# Changing a minibinder against a Pontibacter anti-sigma factor antagonist

The target is an anti-sigma factor antagonist from Pontibacter.

Target sequence: MKKKTEEYSAQDFLVKVEQLDKVAVIRLAGELDANTAVAADDALSKAVMAAFEYLLIDCQDLRYISSAGVGVLLSSLHACTEKKIQIIFCGLQPKIKNVFAILGLENIITQTATREEALQYAASSAKPPLK

Starting binder sequence: MSFKEFLREIIEELVKRFREGGNKEDYYDVADLFFDDSEGAAEQLEQLEEDEEEAIDKMVEKLYKVYERFRRERLLNQ

A model of the two together, with the target as the first chain:
Amino acid sequence: MKKKTEEYSAQDFLVKVEQLDKVAVIRLAGELDANTAVAADDALSKAVMAAFEYLLIDCQDLRYISSAGVGVLLSSLHACTEKKIQIIFCGLQPKIKNVFAILGLENIITQTATREEALQYAASSAKPPLK
Amino acid sequence: MSFKEFLREIIEELVKRFREGGNKEDYYDVADLFFDDSEGAAEQLEQLEEDEEEAIDKMVEKLYKVYERFRRERLLNQ
Repeated sequence: MKKKTEEYSAQDFLVKVEQLDKVAVIRLAGELDANTAVAADDALSKAVMAAFEYLLIDCQDLRYISSAGVGVLLSSLHACTEKKIQIIFCGLQPKIKNVFAILGLENIITQTATREEALQYAASSAKPPLK
Repeated sequence: MSFKEFLREIIEELVKRFREGGNKEDYYDVADLFFDDSEGAAEQLEQLEEDEEEAIDKMVEKLYKVYERFRRERLLNQ
């Protein structure tokens, strides 16, 4: 199993990117705001480019999101939709989960309580389509 | 579909939920997130009741400008 990890950290914000077989995994921790959005956007854009079928965004330690952060995530959602990559969010804290619900994003994303559940969801799907 | 069109569809669904008896506080919470001050959020709620299409246009433009700024900064940093 192949594993590739990249990490960005500034103040209380962390973006960590991993490739676990056919699942691109991004961990966001801390505050996603105007000060951290560029780094997050760069990491997410690269992960979308590398993803096959699934992009997992692990948000269990993401405590705050601003309009800039929402814009970054919506840009990633748009890119995934265009490339037919299934995006999975796990560990969304209640306030952020409410923002997603109000925006009606439940029809575009899959949500799980934990990273393990998200990985099990991705592993249980049918074989990837031929490309 | 362009990103701006994608954003517009999301905002239109939010407004539809508001029109169909959605909680005014839900719309206010989203506007407050995007317009970073209480006067901006209150104005957006008022705008929605007065001119729905203009309120949608302003919200979409705000989100798009936030995205465009980060794309520009990322290109300059590469």

All structures and binding effects described here were predicted, and none was measured.

## 1. Met1 to Ile, Phe3 to Trp, Val66 to Thr

These changes left the binder's predicted hold looser than that of the starting design, which remained the running best. At the N-terminus, Ile1 added a backbone hydrogen bond to the target's Glu82, while Trp3 covered the same target residues as Phe3: Leu74, Ser75 and His78. In helix 4, the more polar Thr66 lost valine's packing on the target's Ala68, one possible cost.

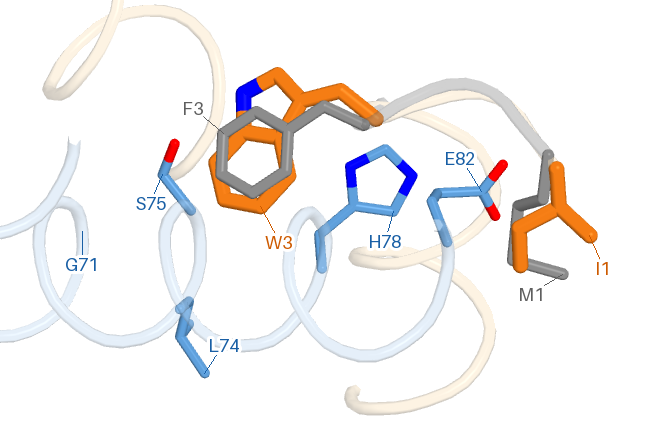
Phe3 to Trp and Met1 to Ile near the target's Leu74, Ser75, His78 and Glu82, with old side chains gray, new ones orange and target residues blue. Throughout, dashed lines are the polar contacts of just the one model drawn; the text follows the consensus of the predictions, so the two can differ.

## 2. Phe70 to Val

In the modelled complex, this helix 4 variant bound far more favorably and became the running best. Phe70 had packed on the target's Ala37, whereas valine also reached Val38 and Asp41. The binder's Tyr67 gained a hydrogen bond to that Asp41 and packing on the target's Gly71. The smaller side chain probably let the helix settle closer.

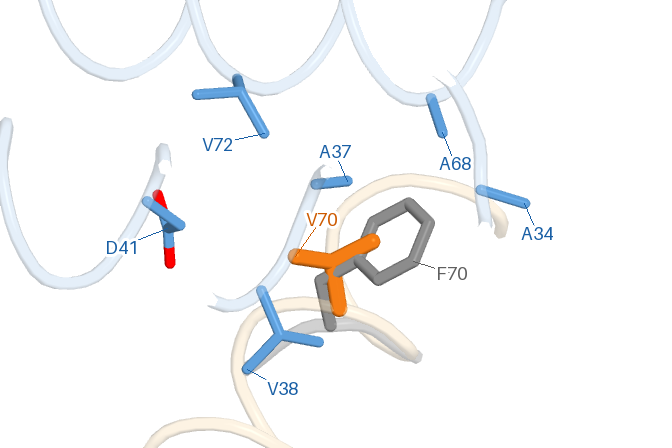
Phe70 to Val beside the target's Ala37, Val38 and Asp41.

## 3. Ala31 to Phe, Phe34 to Leu

This helix 2 variant was predicted to bind better, and both changes were carried forward. Position 31 made no steady target contact before or after. Position 34 traded packing on the target's Leu103 for its Val70. Leucine may fit that hydrophobic surface better than a rigid ring, though neither change was tested alone.

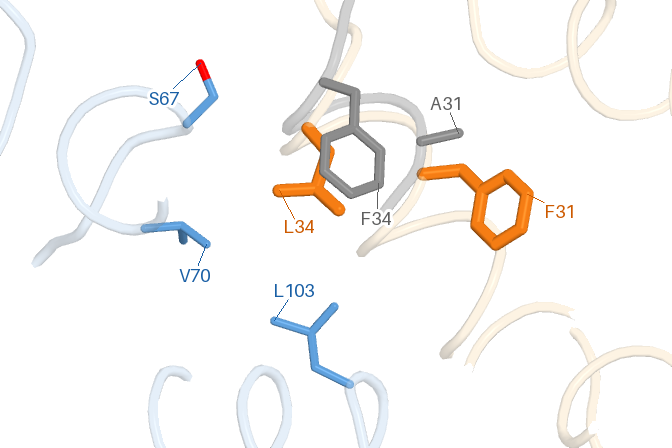
Phe34 to Leu and Ala31 to Phe, with the target's Ser67, Val70 and Leu103.

## 4. Leu14 to Arg, Leu63 to Tyr, Val66 to Ala

Placed in the running best, these changes seemed very unfavorable to predicted binding and were dropped. Arg14 in helix 1 and Tyr63 in helix 4 gained hydrogen bonds to the target's backbone at Ile102 and Gly71, respectively. However, Ala66 lost valine's packing on the target's Ser67 and Ala68, and the binder's Leu7, Ile10 and Arg17 also lost contacts. The new bonds apparently could not repay the disturbed packing.

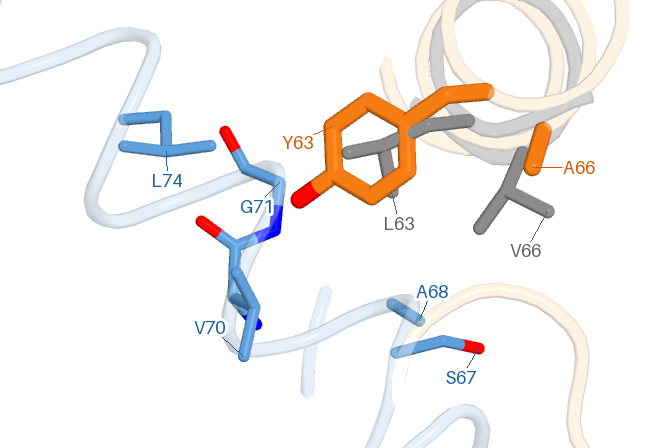
Leu63 to Tyr and Val66 to Ala near the target's Ser67, Ala68, Gly71 and Leu74.

## 5. Gly21 to Thr, Asp36 to Gly, Glu73 to Arg

With these changes, the binder was predicted to hold the target more firmly, making this the running best. Loop position 21 stayed clear of the target, and loop position 36 gave up a faint contact with its Ser67. In helix 4, Arg73 packed on the target's Val38 as glutamate had. The contacts did not explain the gain, though shedding negative charge might help near the target's Asp41 and Asp42.

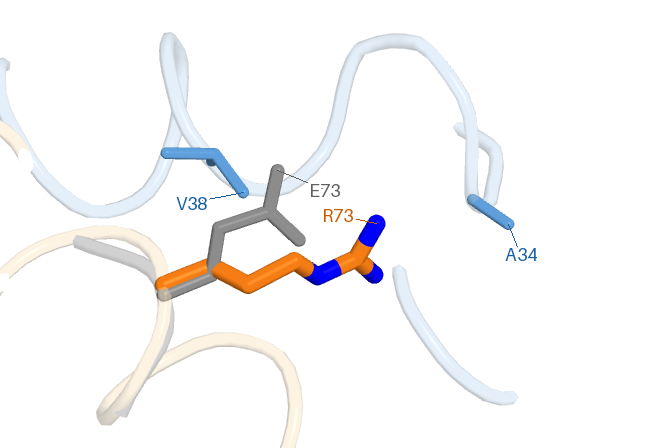
Glu73 to Arg beside the target's Ala34 and Val38.

## 6. Arg71 to Met

Checked in silico, this change looked like a wash and was not kept. Both side chains only grazed the target's Asp41 from helix 4, so this charge probably contributed little.

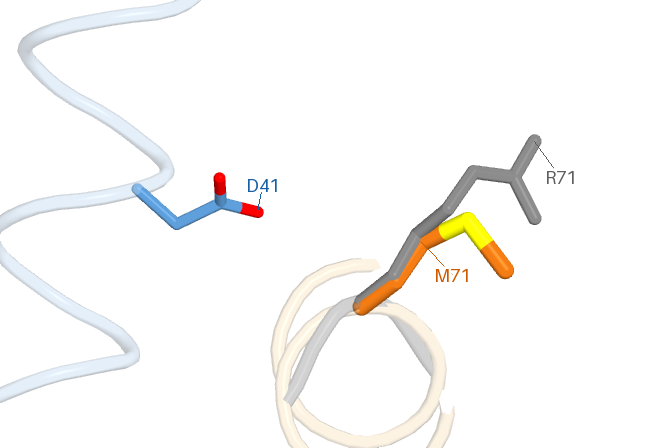
Arg71 to Met near the target's Asp41.

## 7. Arg17 to Ser

This change left the predicted hold about as it was, and the running best stood. From helix 1, arginine had made a hydrogen bond to the target's Ala101 backbone and a salt bridge with its Glu106. Serine lost both, while the binder's Phe6 gained packing on the target's Leu74. Polar contacts that compete with water often add little.

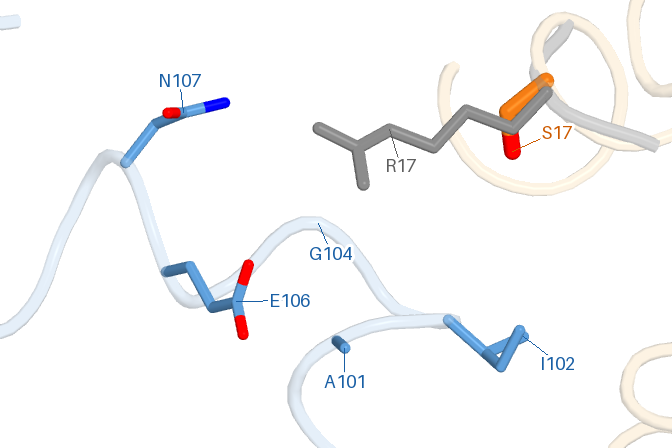
Arg17 to Ser near the target's Ala101, Ile102 and Glu106.

## 8. Phe3 to Tyr, Val70 to Phe

In the modelled complex, this variant bound far less favorably than the running best and was discarded. Tyr3 added hydrogen bonds to the target's backbone at Gly71 and Ser75. Phe70 touched more target residues than valine, but the binder's Tyr67 lost its hold on the target's Asp41. This mirrored design 2, suggesting that the ring crowded helix 4 out of its better position.

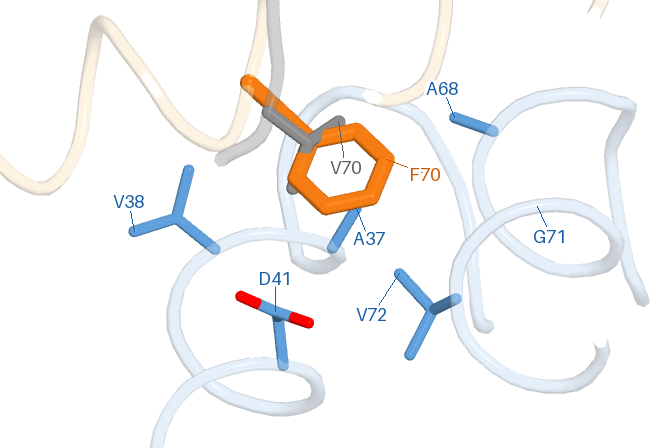
Val70 to Phe among the target's Ala37, Val38, Asp41, Ala68 and Val72.

## 9. Phe6 to Asp, Leu14 to Glu, Tyr67 to Phe

This variant was predicted to bind much worse and was set aside. In helix 1, Asp6 lost the ring's packing on the target's Leu77 and His78, and Glu14 put a charge against its hydrophobic Ile102. Without a hydroxyl, Phe67 could not hydrogen-bond to the target's Asp41 and Ser75. The binder shifted position, and any of these changes could have contributed.

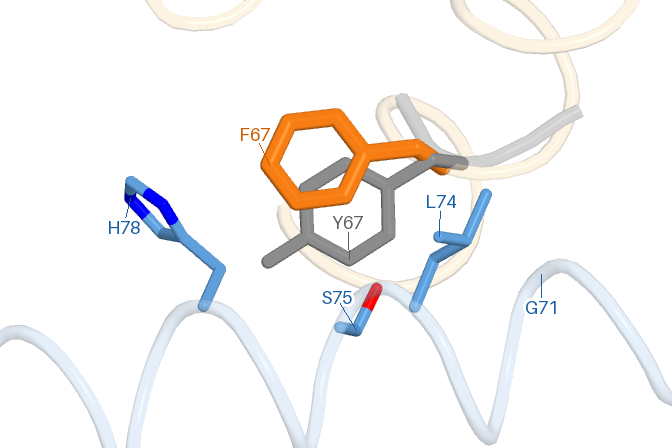
Tyr67 to Phe with the target's Gly71, Leu74, Ser75 and His78, the old binder laid onto the new pose.

## 10. Asp26 to Lys

This helix 2 change seemed inconsequential for predicted binding and was not adopted. Aspartate had hydrogen-bonded to the target's Asn98 and packed on its Ile102, while lysine only brushed them. Those contacts appeared dispensable.

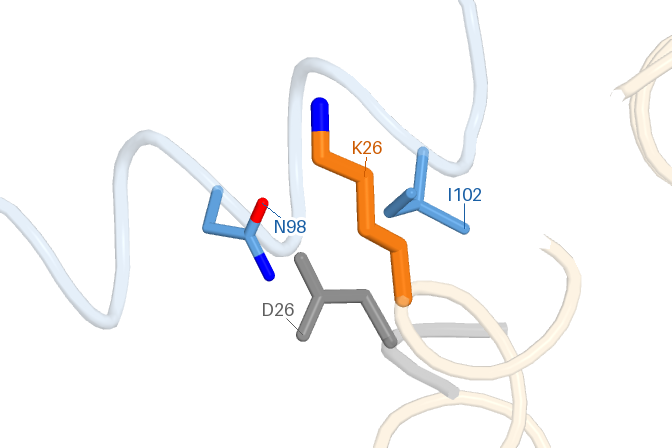
Asp26 to Lys beside the target's Asn98 and Ile102.

## 11. Ser2 to Leu, Phe3 to Thr, Leu34 to Gln

With these changes, the binder was predicted to hold the target far less firmly, and they were rejected. No reliable arrangement of the complex emerged, so the new contacts were unknown. Phe3 had packed on the target's Leu74, Ser75 and His78, and Leu34, in the running best, on its Ser67, Val70 and Leu103. Making both polar plausibly removed important anchors.

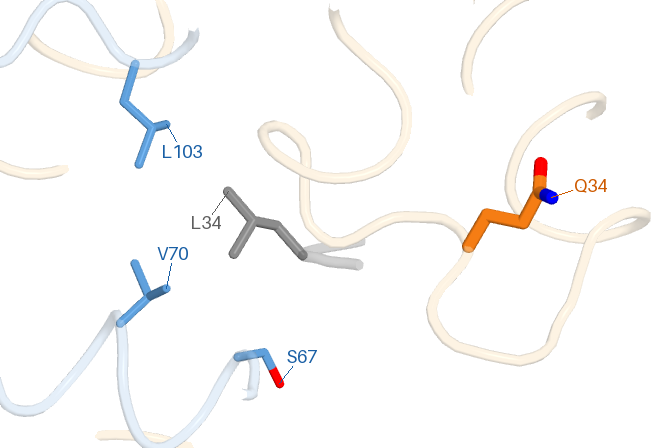
Leu34 to Gln with the target's Ser67, Val70 and Leu103, the variant laid onto the earlier design's pose.

## 12. Leu63 to Met, Arg73 to Phe

In silico, this helix 4 pair looked like an even trade, and the running best stayed. Met63, like leucine, lightly touched the target's Leu74. Phe73 packed on the target's Val38 as glutamate and arginine had, suggesting that this contact needed no particular charge.

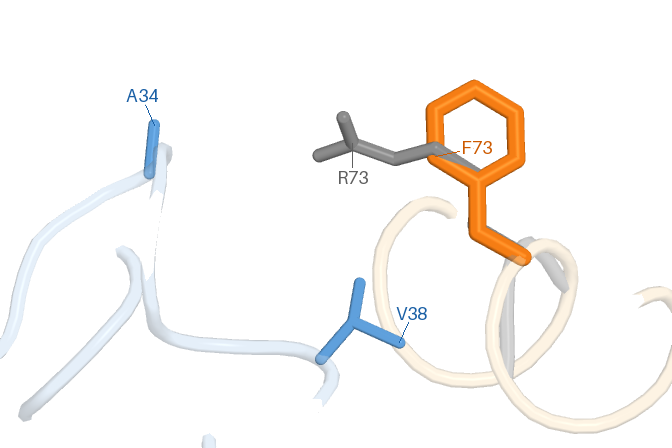
Arg73 to Phe beside the target's Ala34 and Val38.

## 13. Phe6 to Ser, Ile10 to Met

These helix 1 changes loosened the predicted hold and were not kept. Met10 retained packing on the target's Leu103 and added its Leu74, but Ser6 lost the ring's packing on the target's Leu77 and His78. As in design 9, a small polar residue left that surface uncovered, a likely cost.

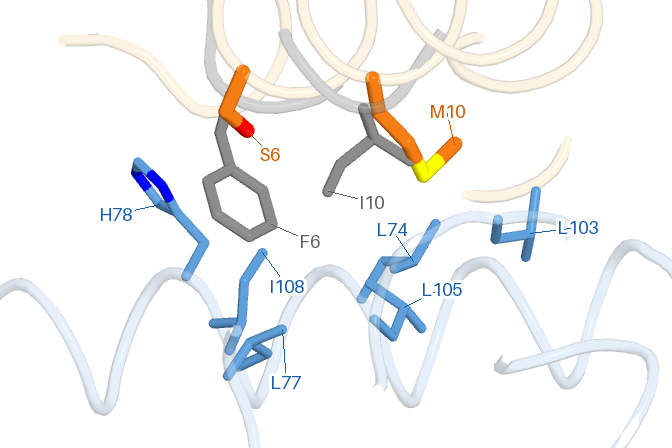
Ile10 to Met and Phe6 to Ser near the target's Leu74, Leu77, His78 and Leu103.

## 14. Leu63 to Asp

In the modelled complex, this variant bound far less favorably than the running best and was dropped. Leucine had only skimmed the target's Ser67 and Leu74, yet the whole binder shifted, placing Asp63 on the target's Ala34 and Ala68. A charge was probably costly to bury at the original site, or it disturbed the binder's own packing.

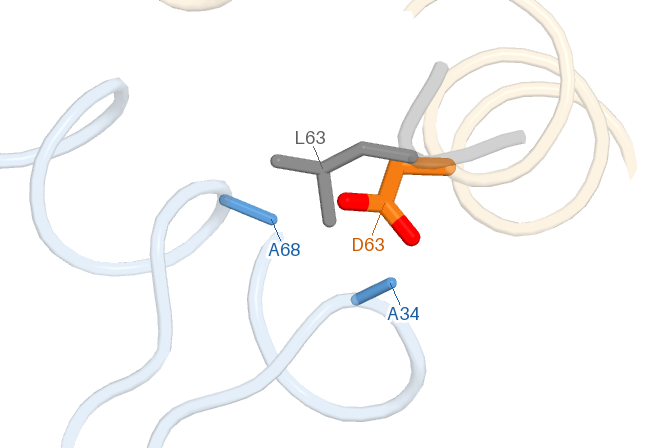
Leu63 to Asp with the target's Ala34 and Ala68, the old binder laid onto the new pose.

## 15. Ser2 to Tyr, Gln78 to Lys

This variant was predicted to bind about the same and was not carried forward. Tyr2, like serine, hardly met the target's His78, and Lys78 lost a faint contact with the target's Asp42. Both terminal positions seemed peripheral.

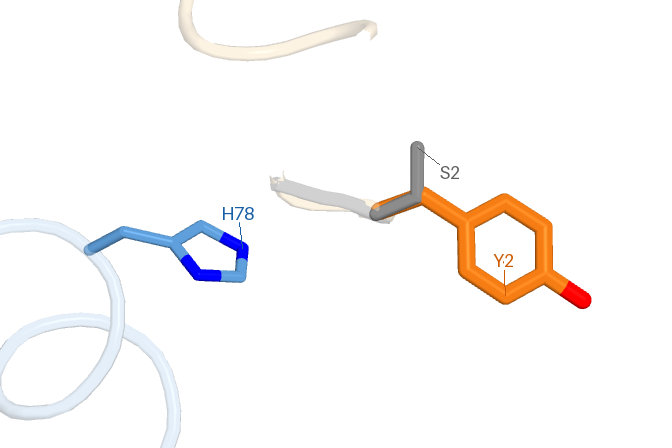
Ser2 to Tyr near the target's His78.

## 16. Leu34 to Ser, Tyr67 to His

These changes seemed strongly unfavorable to predicted binding, so the running best remained. Ser34 lost leucine's packing on the target's Val70 and Leu103. His67 kept the hydrogen bond to the target's Ser75 but no longer reached its Asp41. Either loss could have mattered.

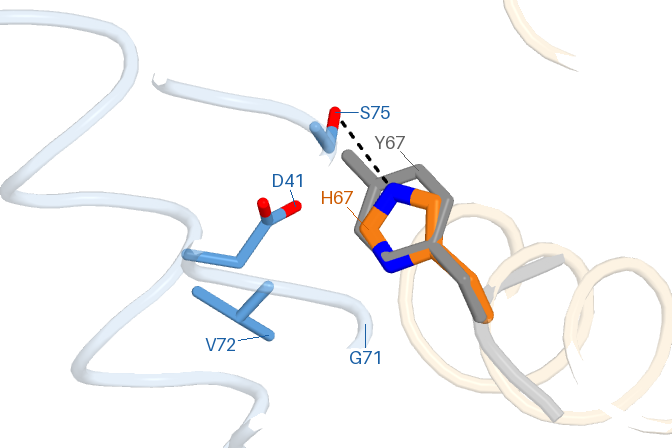
Tyr67 to His among the target's Asp41, Gly71, Val72 and Ser75.

## 17. Ser2 to Ile

With this change, the binder was predicted to hold the target about as firmly, and serine was retained. Isoleucine also just grazed the target's His78, apparently finding little surface to bury.

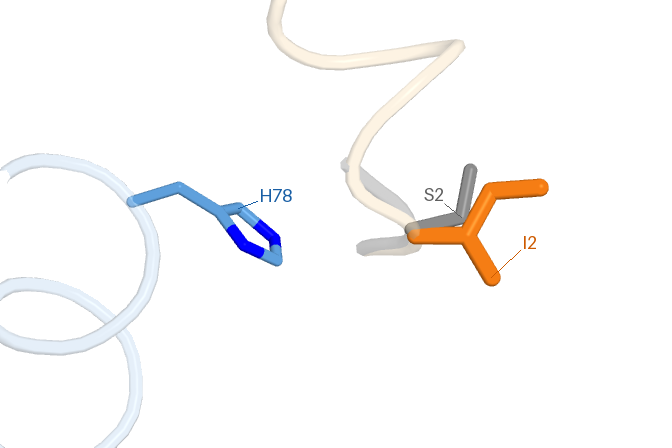
Ser2 to Ile near the target's His78.

## 18. Tyr27 to His

Checked in silico, this helix 2 change looked neutral and was not kept. Both rings packed on the target's Ile102, so the smaller one seemed sufficient.

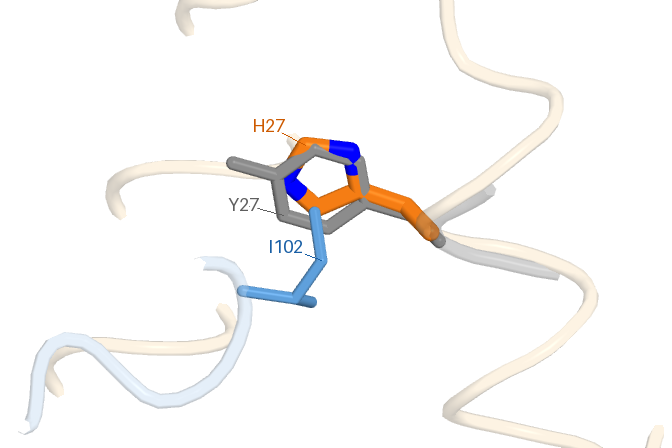
Tyr27 to His beside the target's Ile102.

## 19. Asp26 to Lys, Asp57 to Glu

These changes left the predicted hold essentially unchanged, and neither was adopted. Lys26 packed on the target's Ile102 without aspartate's hydrogen bond to its Asn98, echoing design 10. Position 57, in helix 4, made no steady target contact with either side chain.

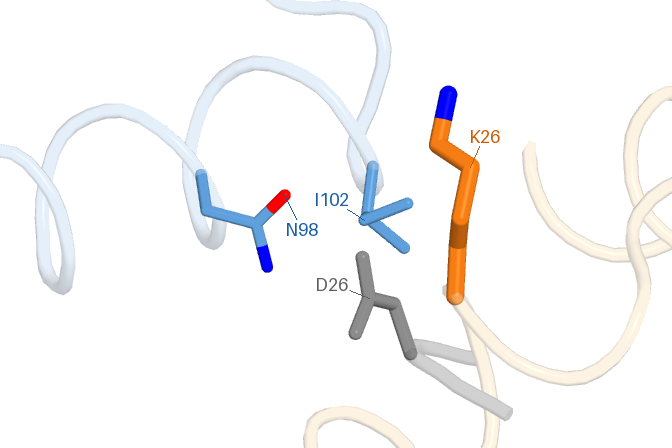
Asp26 to Lys with the target's Asn98 and Ile102.

## What the predictions favor

Design 5 was the overall best, with a confidently modelled interface and far better predicted binding than the start. It carried Gly21 to Thr, Ala31 to Phe, Phe34 to Leu, Asp36 to Gly, Phe70 to Val and Glu73 to Arg.

Final binder sequence: MSFKEFLREIIEELVKRFRETGNKEDYYDVFDLLFGDSEGAAEQLEQLEEDEEEAIDKMVEKLYKVYERVRRRRLLNQ

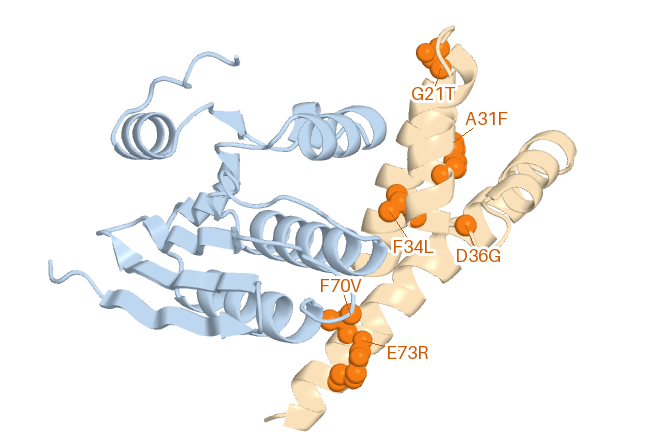
The final complex, with the target pale blue, the binder pale orange and side chains that differ from the start as orange spheres.

The clearest predicted preferences came from single changes in the binder's helix 4. Position 70 favored compact valine over phenylalanine against the target's Ala37, Val38 and Asp41. Position 63 favored a nonpolar residue such as leucine over aspartate, despite its light contact.

Combined changes suggested further preferences, with less certainty. The predictions favored aromatic rings at binder positions 3 and 6, over the target's Leu74, Leu77 and His78, and leucines at 14 and 34, against its Ile102, Val70 and Leu103. They also favored Val66 on the target's Ala68, and Tyr67 spanning its Asp41 and Ser75. Binder positions 2, 17, 26, 27, 71, 73 and 78 tolerated the substitutions tried.

Overall, the predictions favored close hydrophobic packing with room for Tyr67 to reach the target's Asp41. They argued against bulk at binder position 70, small polar or charged residues at the hydrophobic anchors, and new hydrogen bonds gained at the expense of existing packing.